Client: Which surface of the target does this minibinder cover?

Consultant: The target is an ABM domain-containing protein, and two binder helices cover part of its sheet, along with neighbouring helices and loops. All structures and binding effects here come from computer models, not measurements.

Client: Here is the target sequence: MFVICNRIPVAKGHEAEFERLFLERDDSQSQHPLKSFPGFIRNDILRPTREEPYVVLTYWDSKEDFEAWTNSESFREAHRGRGRSEIFAGHPNLEIHEVIKSVVRA

And here is the starting binder: SVWELYDRMPNIFLSLLRDEHGPESVDLIIEKDEDGRILDFVFDFHPGYEPEESPEELVEMFYDWLAIAMAL

Predicted structure:
Amino acid sequence: MFVICNRIPVAKGHEAEFERLFLERDDSQSQHPLKSFPGFIRNDILRPTREEPYVVLTYWDSKEDFEAWTNSESFREAHRGRGRSEIFAGHPNLEIHEVIKSVVRA
Amino acid sequence: SVWELYDRMPNIFLSLLRDEHGPESVDLIIEKDEDGRILDFVFDFHPGYEPEESPEELVEMFYDWLAIAMAL
Repeated sequence: MFVICNRIPVAKGHEAEFERLFLERDDSQSQHPLKSFPGFIRNDILRPTREEPYVVLTYWDSKEDFEAWTNSESFREAHRGRGRSEIFAGHPNLEIHEVIKSVVRA
Repeated sequence: SVWELYDRMPNIFLSLLRDEHGPESVDLIIEKDEDGRILDFVFDFHPGYEPEESPEELVEMFYDWLAIAMAL
């Protein structure tokens, strides 16, 4: 299992605008682009509690499944023409980690 | 790795620019270090295809796109 960590610097005072991009979407329906994509497990959008970037975590069965998604029309088309430079305080930072241990509540 | 992922992302955005402006409108020029890290890149439009955005604005549009594309 692999996790993609995207750290997104959001400009001070633009937090509500950034959050509206994702929270107003109905993800309970077939409208979420990842929900039916092979190997997708989970997506978490994390609001910072201090002067820190937002963090988006996306979990995949394999690195190959994630790479297949990045090559898809779903990925390519999902955000066409959606740039909003005023809401960002800097460039995103992207990391890939293999999950070597998980503990979950029963 | 992160470096492999960065390589692919500018090329995906290039394909979006080519869809909008034409398949021969723009090239991606990437400079890398010896470890394969991207040192610099530009979206280089050919004469007659130049968009209103500056080369620097196009790179910022890429990063704005990347933040949202990876935030699904």

How do they fit together?

Consultant: Binder helix 1 runs past target F66, T70 and R76. Helix 2 lies across target N6, F22, F88 and P92, followed by the binder's last residue, L72. Each round makes swaps in the binder and is compared with the parent sequence, the best design so far.

Client: Which direction does affinity move with E4F?

Consultant: Predicted affinity stays about where it is, so the parent sequence stands. This helix 1 glutamate forms a salt bridge with target K63 but sits near the like-charged target E67. Phenylalanine simply rests against E67, so losing an attraction and a repulsion may even out.

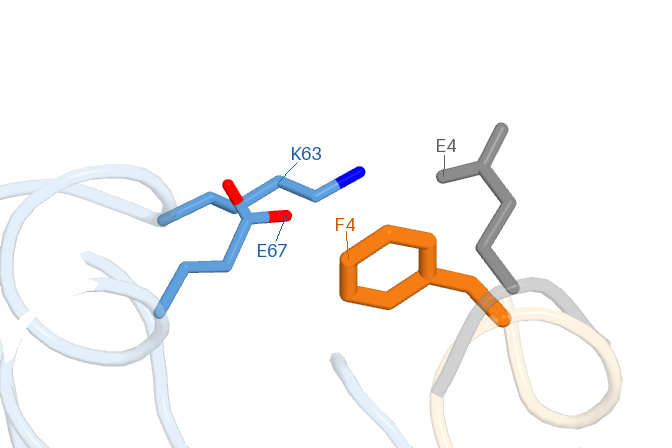
E4F beside target K63 and E67, with the old side chain gray, the new one orange and target residues blue. Only one of the repeated predictions is pictured each time, with dashes for its possible hydrogen bonds; a bond that most other predictions lack is treated as absent in the text.

Client: What is your best estimate for Y63V: stronger, weaker or preserved binding?

Consultant: Much weaker, by this estimate. The helix 2 tyrosine lies against target H91 and P92, which valine may be too short to reach. That is an inference, since the variant cannot be placed reliably on the target.

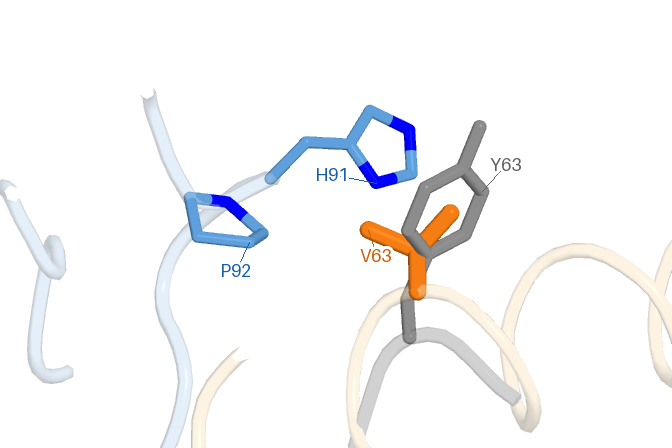
Y63V with target H91 and P92.

Client: Characterise the effect of A67L.

Consultant: Very unfavourable: predicted binding suffers badly. This helix 2 alanine nestles among target I8, F88 and P92, its backbone hydrogen-bonded to target N6. Leucine probably overfills the space, though there is no dependable model of its fit.

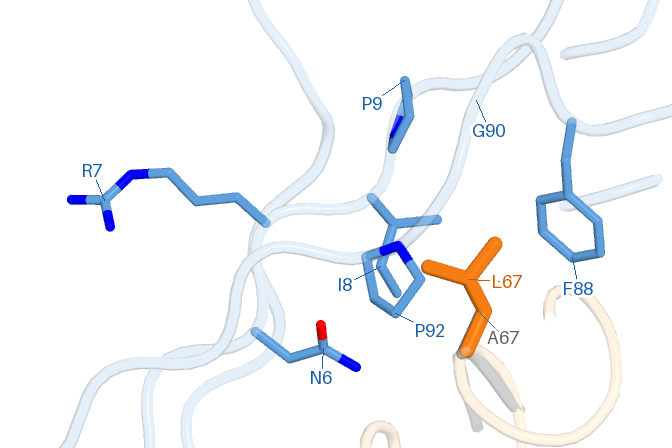
A67L with target N6, I8, F88 and P92.

Client: Which way does L72Q move affinity?

Consultant: Upward, in the prediction. Leucine touches target L34 and W69; glutamine keeps W69, reaches target A78 and hydrogen-bonds to target R25. An amide oxygen suits arginine's donor groups, which may explain the gain, although contacts also shift elsewhere. L72Q enters the parent sequence.

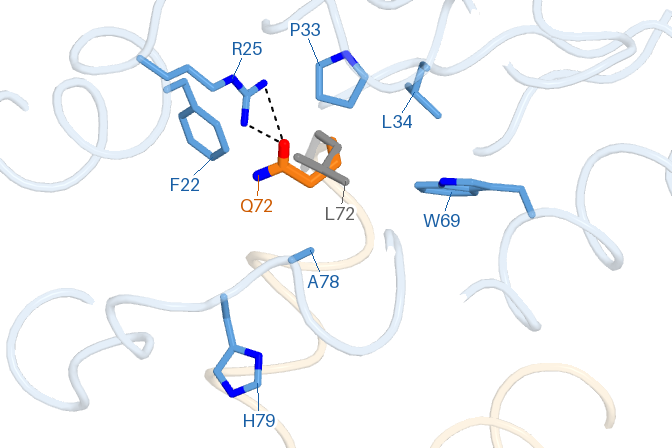
L72Q with target R25, L34, W69 and A78.

Client: Would you estimate that R8N/M70H strengthens, weakens or preserves binding?

Consultant: Weakens, by this estimate. In helix 1, arginine's hydrogen bonds to target E67, T70 and N71 give way to a faint contact with T70. In helix 2, histidine trades methionine's contacts with target F66, F75 and L94 for V56 and W69. A polar ring may suit that greasy patch less well, but either swap could be responsible.

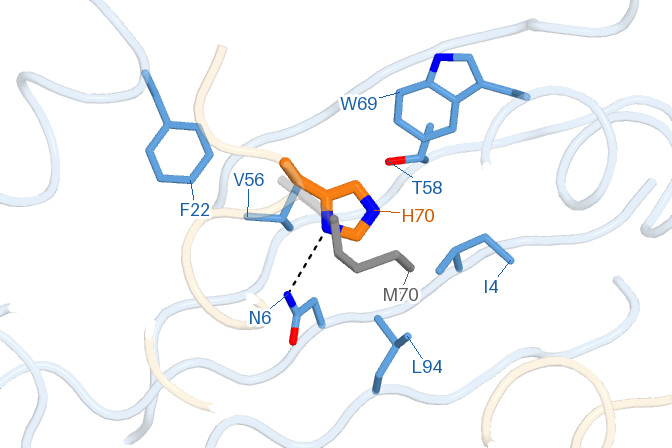
M70H with target N6, V56, W69 and L94.

Client: How would you characterise S15Y/Y63V?

Consultant: Strongly unfavourable for predicted binding. In the parent sequence, S15 of helix 1 hydrogen-bonds to target R76, and binder Y63 covers target H91 and P92. The variant's placement is uncertain. Y63V was very costly alone, so this says little about S15Y.

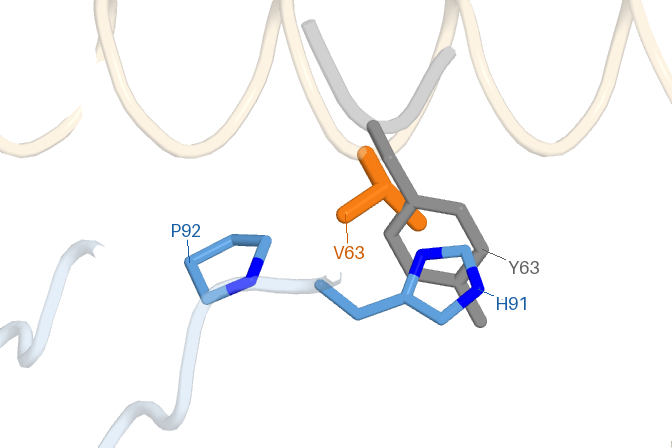
Y63V beside target H91 and P92.

Client: Where does affinity go with D40H/Q72Y?

Consultant: Upward, as modelled, and both swaps join the parent sequence. Tyrosine retains the hydrogen bond to target R25, adds one to the backbone of target A78, and spreads against target R25, P33 and H79. Binder position 40, on a strand, has no lasting target contact with either residue. Tyrosine is the likelier contributor, though this round doesn't separate them.

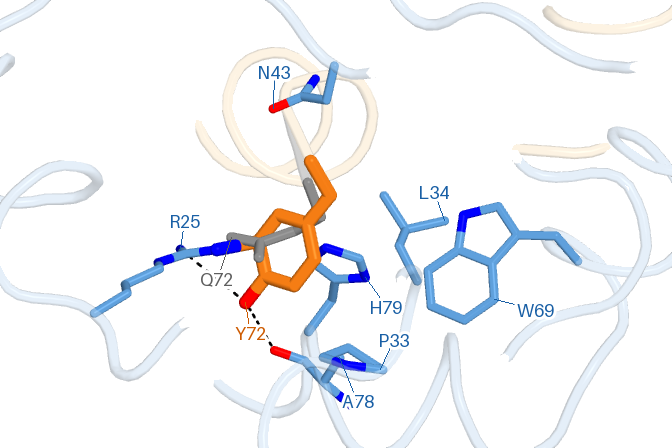
Q72Y with target R25, P33, A78 and H79.

Client: What is your estimate for R8Y/A67T?

Consultant: It roughly preserves binding, by this estimate, and is not carried forward. Tyrosine keeps arginine's hydrogen bond to target T70 but not to N71. Threonine makes the same contacts as alanine with target N6, I8, F88 and P92, suggesting room for a modest enlargement, short of leucine.

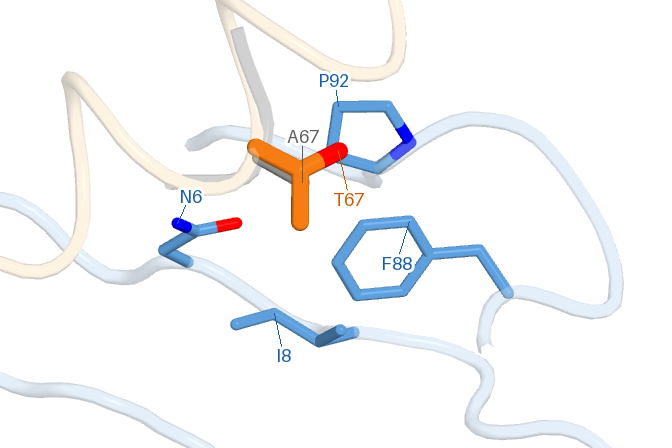
A67T with target N6, I8, F88 and P92.

Client: Characterise the effect of Y72I.

Consultant: Unfavourable: modelled binding suffers. Isoleucine settles against target H32, L34 and W69, giving up tyrosine's hydrogen bonds to target R25 and A78. Nonpolar contact apparently doesn't make up for them.

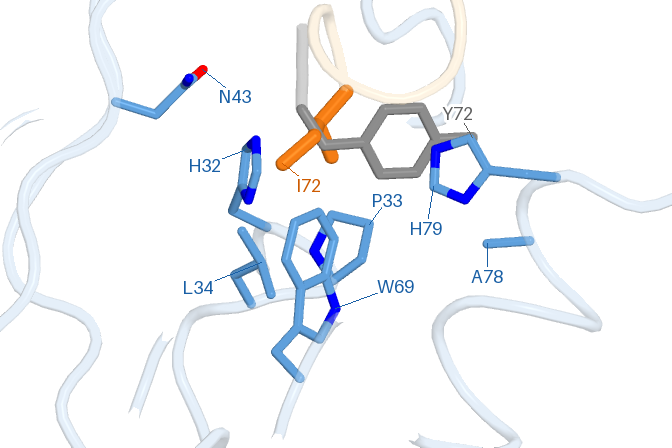
Y72I with target H32, L34, W69 and A78.

Client: In which direction does Y72F take affinity?

Consultant: Downward, in the prediction. Phenylalanine still lies against target R25, P33 and H79, but the hydrogen bonds to target R25 and A78 disappear. Since the swap removes only the hydroxyl, that group seems to matter.

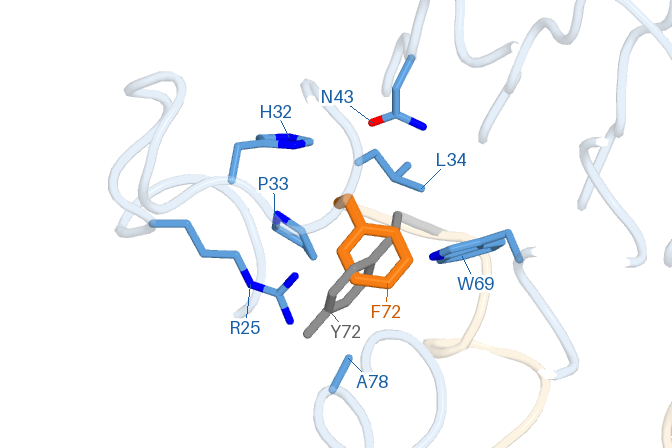
Y72F with target R25, P33, L34 and W69.

Client: Does D19E/A69R strengthen, weaken or preserve binding?

Consultant: Weakens it greatly, by this estimate. In helix 1, aspartate pairs with target R76 and R80, whereas glutamate holds only R76. In helix 2, alanine fits against target F75 and H79; arginine keeps F75 and bonds to the backbone of target S74, while binder W65 loses its hold on H79. Crowding is plausible, but the swaps aren't separated.

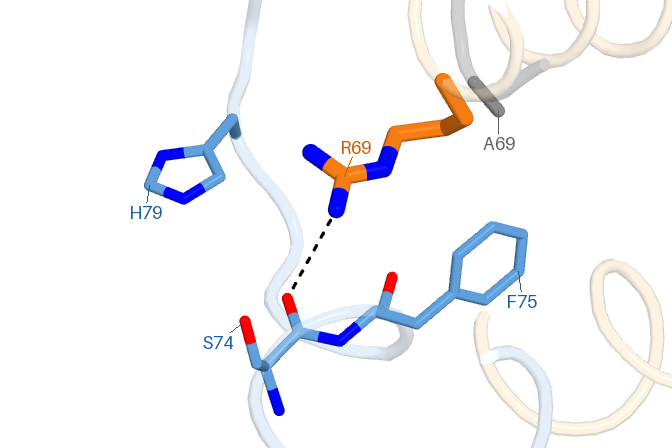
A69R with target S74, F75 and H79.

Client: How would you describe the effect of R8K?

Consultant: Neutral: predicted binding is essentially unaltered, so arginine stays. Lysine, also long and positive, keeps the hydrogen bonds to target T70 and N71. It adds one to the backbone of target E67, without evident benefit.

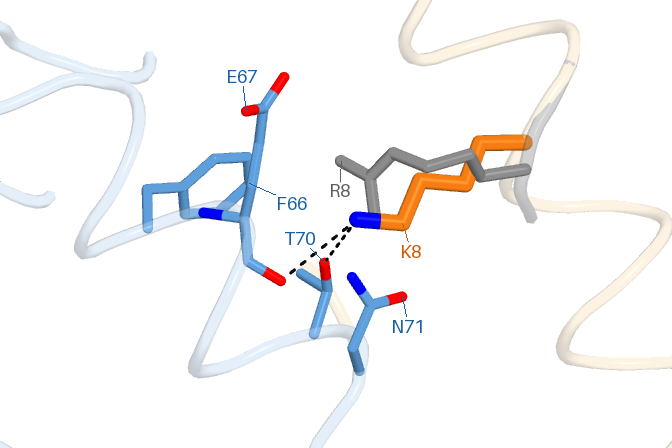
R8K with target E67, T70 and N71.

Client: Which way does affinity move with P10A/A71S?

Consultant: Sharply upward, as computed, and both swaps enter the parent sequence. At the end of helix 2, serine keeps alanine's contacts with target F22, V56 and N43 and adds a hydrogen bond to target N6, supplying a polar partner with little extra bulk. Binder position 10 makes no sustained target contact, but replacing proline may steady helix 1. Either or both could account for the gain.

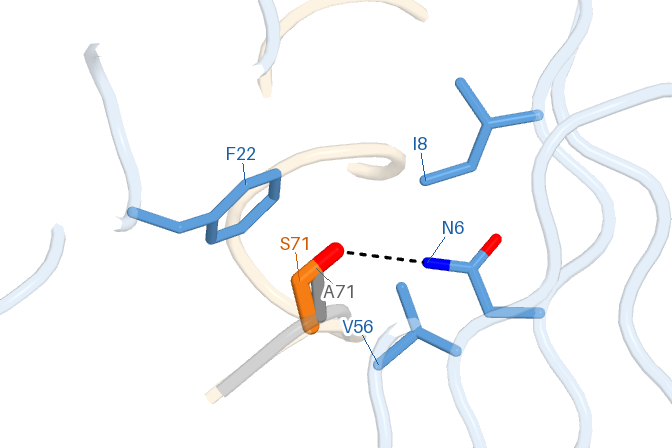
A71S with target N6, I8, F22 and V56.

Client: Could you estimate what H21Y/Y72L does to binding?

Consultant: Roughly preserves it, by this estimate, so the parent sequence stands. Leucine still touches target R25 but loses tyrosine's hydrogen bond to it. In helix 1, the new Y21 leans on and hydrogen-bonds to target R82, where histidine had no stable contact. A gain there may offset a loss at binder position 72.

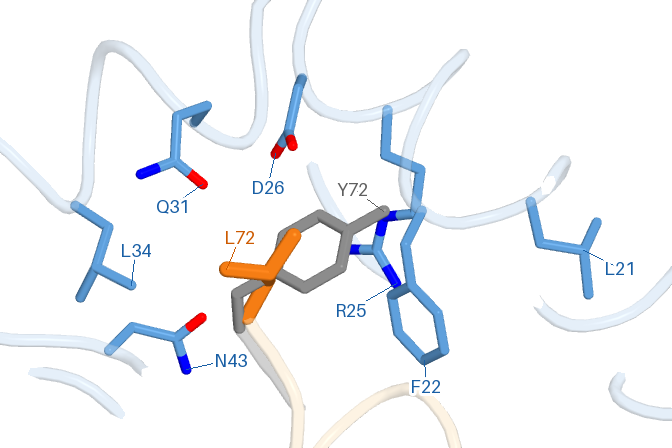
Y72L with target F22, R25 and N43.

Client: Characterise the effect of D64L/A69F.

Consultant: Very unfavourable: expected binding drops steeply. In helix 2, leucine stays against target F88 but cannot replace aspartate's hydrogen bond to the backbone of target S85. Phenylalanine keeps alanine's contact with target H79 but trades F75 for G81, and binder A67 loses target N6 and I8. Added bulk may unseat the helix, though the lost bond could matter too.

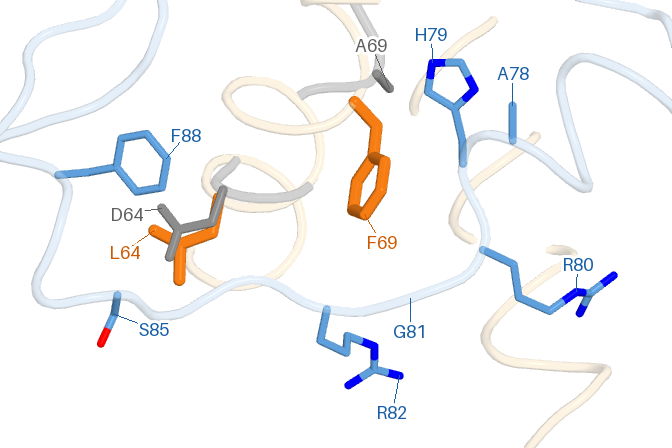
D64L/A69F with target H79, G81, S85 and F88.

Client: Where does S15D/L66N take affinity?

Consultant: Far downward, in the prediction. L66, in binder helix 2, sits against the nonpolar target P92 and L94, which polar asparagine only grazes. Aspartate replaces serine's hydrogen bonds to target R76 with a salt bridge, but binder L16 and D19 lose that arginine. Lost packing and competition for R76 are both possible causes.

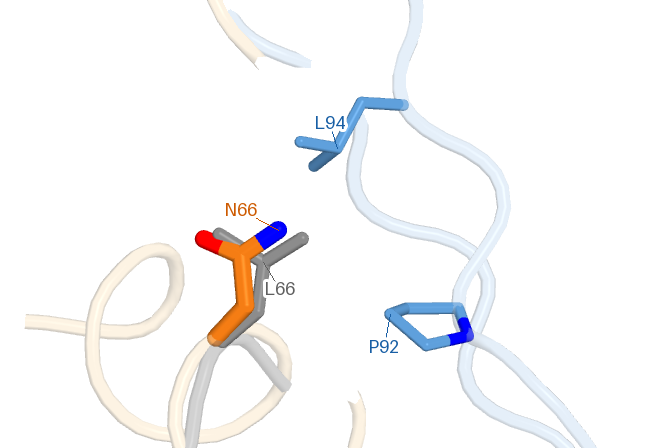
L66N with target P92 and L94.

Client: What is your best estimate for A67D/S71N?

Consultant: Weaker binding, by this estimate. Aspartate hydrogen-bonds to target N6, but loses alanine's contact with target I8 and brings charge against the nonpolar target F88 and P92. Asparagine stays beside target F22 and V56 without serine's bond to N6. Either change could be the cost.

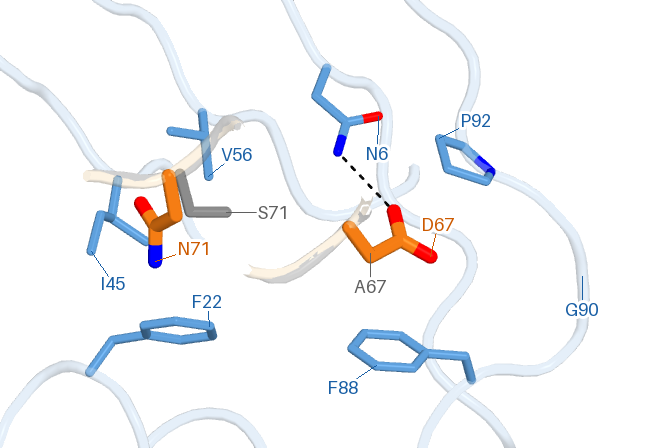
A67D/S71N with target N6, F22, V56, F88 and P92.

Client: How would you characterise L16V/S71R?

Consultant: Unfavourable: computed binding suffers. In helix 1, leucine rests on target R76 and R80, while the shorter valine just brushes target H79 and R80. Arginine forfeits serine's bond to target N6 and puts positive charge near target R25. Both the looser contact and the repulsion may contribute.

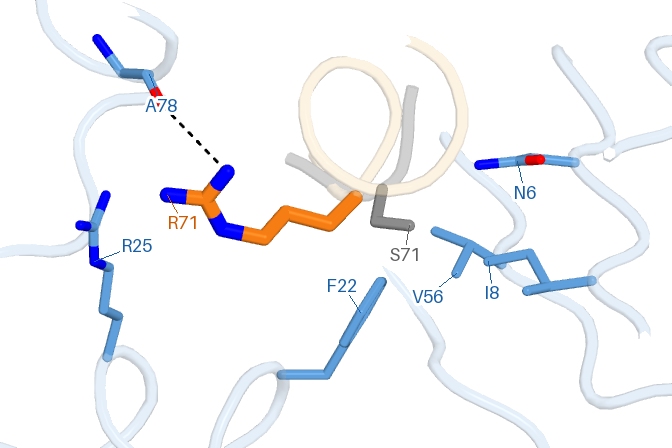
S71R with target N6, F22 and R25.

Client: Which direction does affinity move with Y6M/D19E?

Consultant: Hardly anywhere, as predicted, and neither swap is kept. In helix 1, methionine loses tyrosine's hydrogen bonds to the backbone of target P92 and L94 and only skims L94; the contacts don't explain why that is tolerated. Glutamate here keeps the salt bridges to target R76 and R80, which points to A69R as the likelier cause of the D19E/A69R loss.

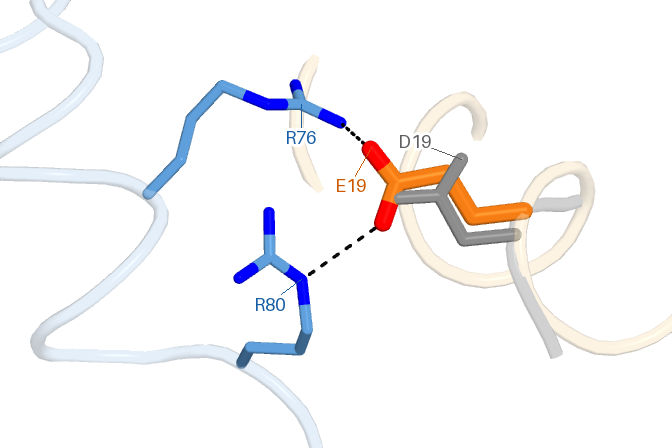
D19E with target R76 and R80.

Client: Which design comes out best overall?

Consultant: The one carrying P10A/D40H/A71S/L72Y relative to the start. It is predicted to bind far better, with a confidently modelled interface. Its sequence is: SVWELYDRMANIFLSLLRDEHGPESVDLIIEKDEDGRILHFVFDFHPGYEPEESPEELVEMFYDWLAIAMSY

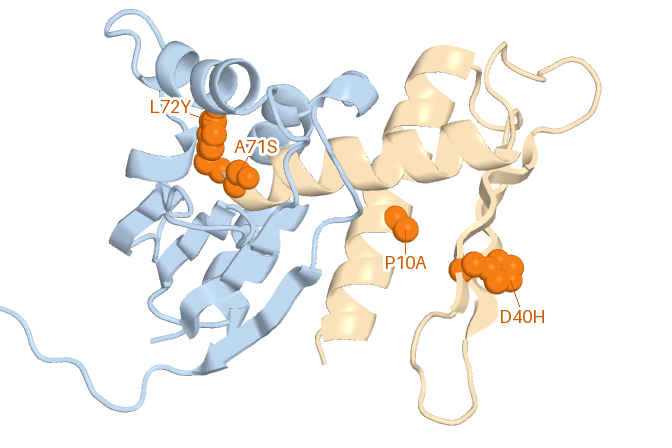
The final complex, with the target pale blue, the binder pale orange and the side chains changed by P10A/D40H/A71S/L72Y as orange spheres.

Client: So what does this target want from a binder?

Consultant: The predictions favour a closely fitting helix 2. That means an aromatic Y63 against target H91 and P92, and a small, uncharged residue at binder position 67. Paired swaps also suggest keeping binder L66 and M70 nonpolar, A69 small, and D64 able to bond to the target backbone.

At the binder's tip, they favour a small hydroxyl at position 71, facing target N6, a gain seen only together with removing proline from helix 1. At position 72, they favour tyrosine, which combines a broad ring with a hydrogen bond to target R25.

Helix 1 appears more tolerant at positions 4, 6 and 8, while the best design retains S15, L16 and an acid at 19 to engage target R76 and R80. The predictions argue most directly against valine at binder position 63, leucine at 67 and an uncompensated loss of hydrogen bonding at 72. More tentatively, they discourage polar residues at 66 and 70, charge at 67, and larger side chains at 69 and 71.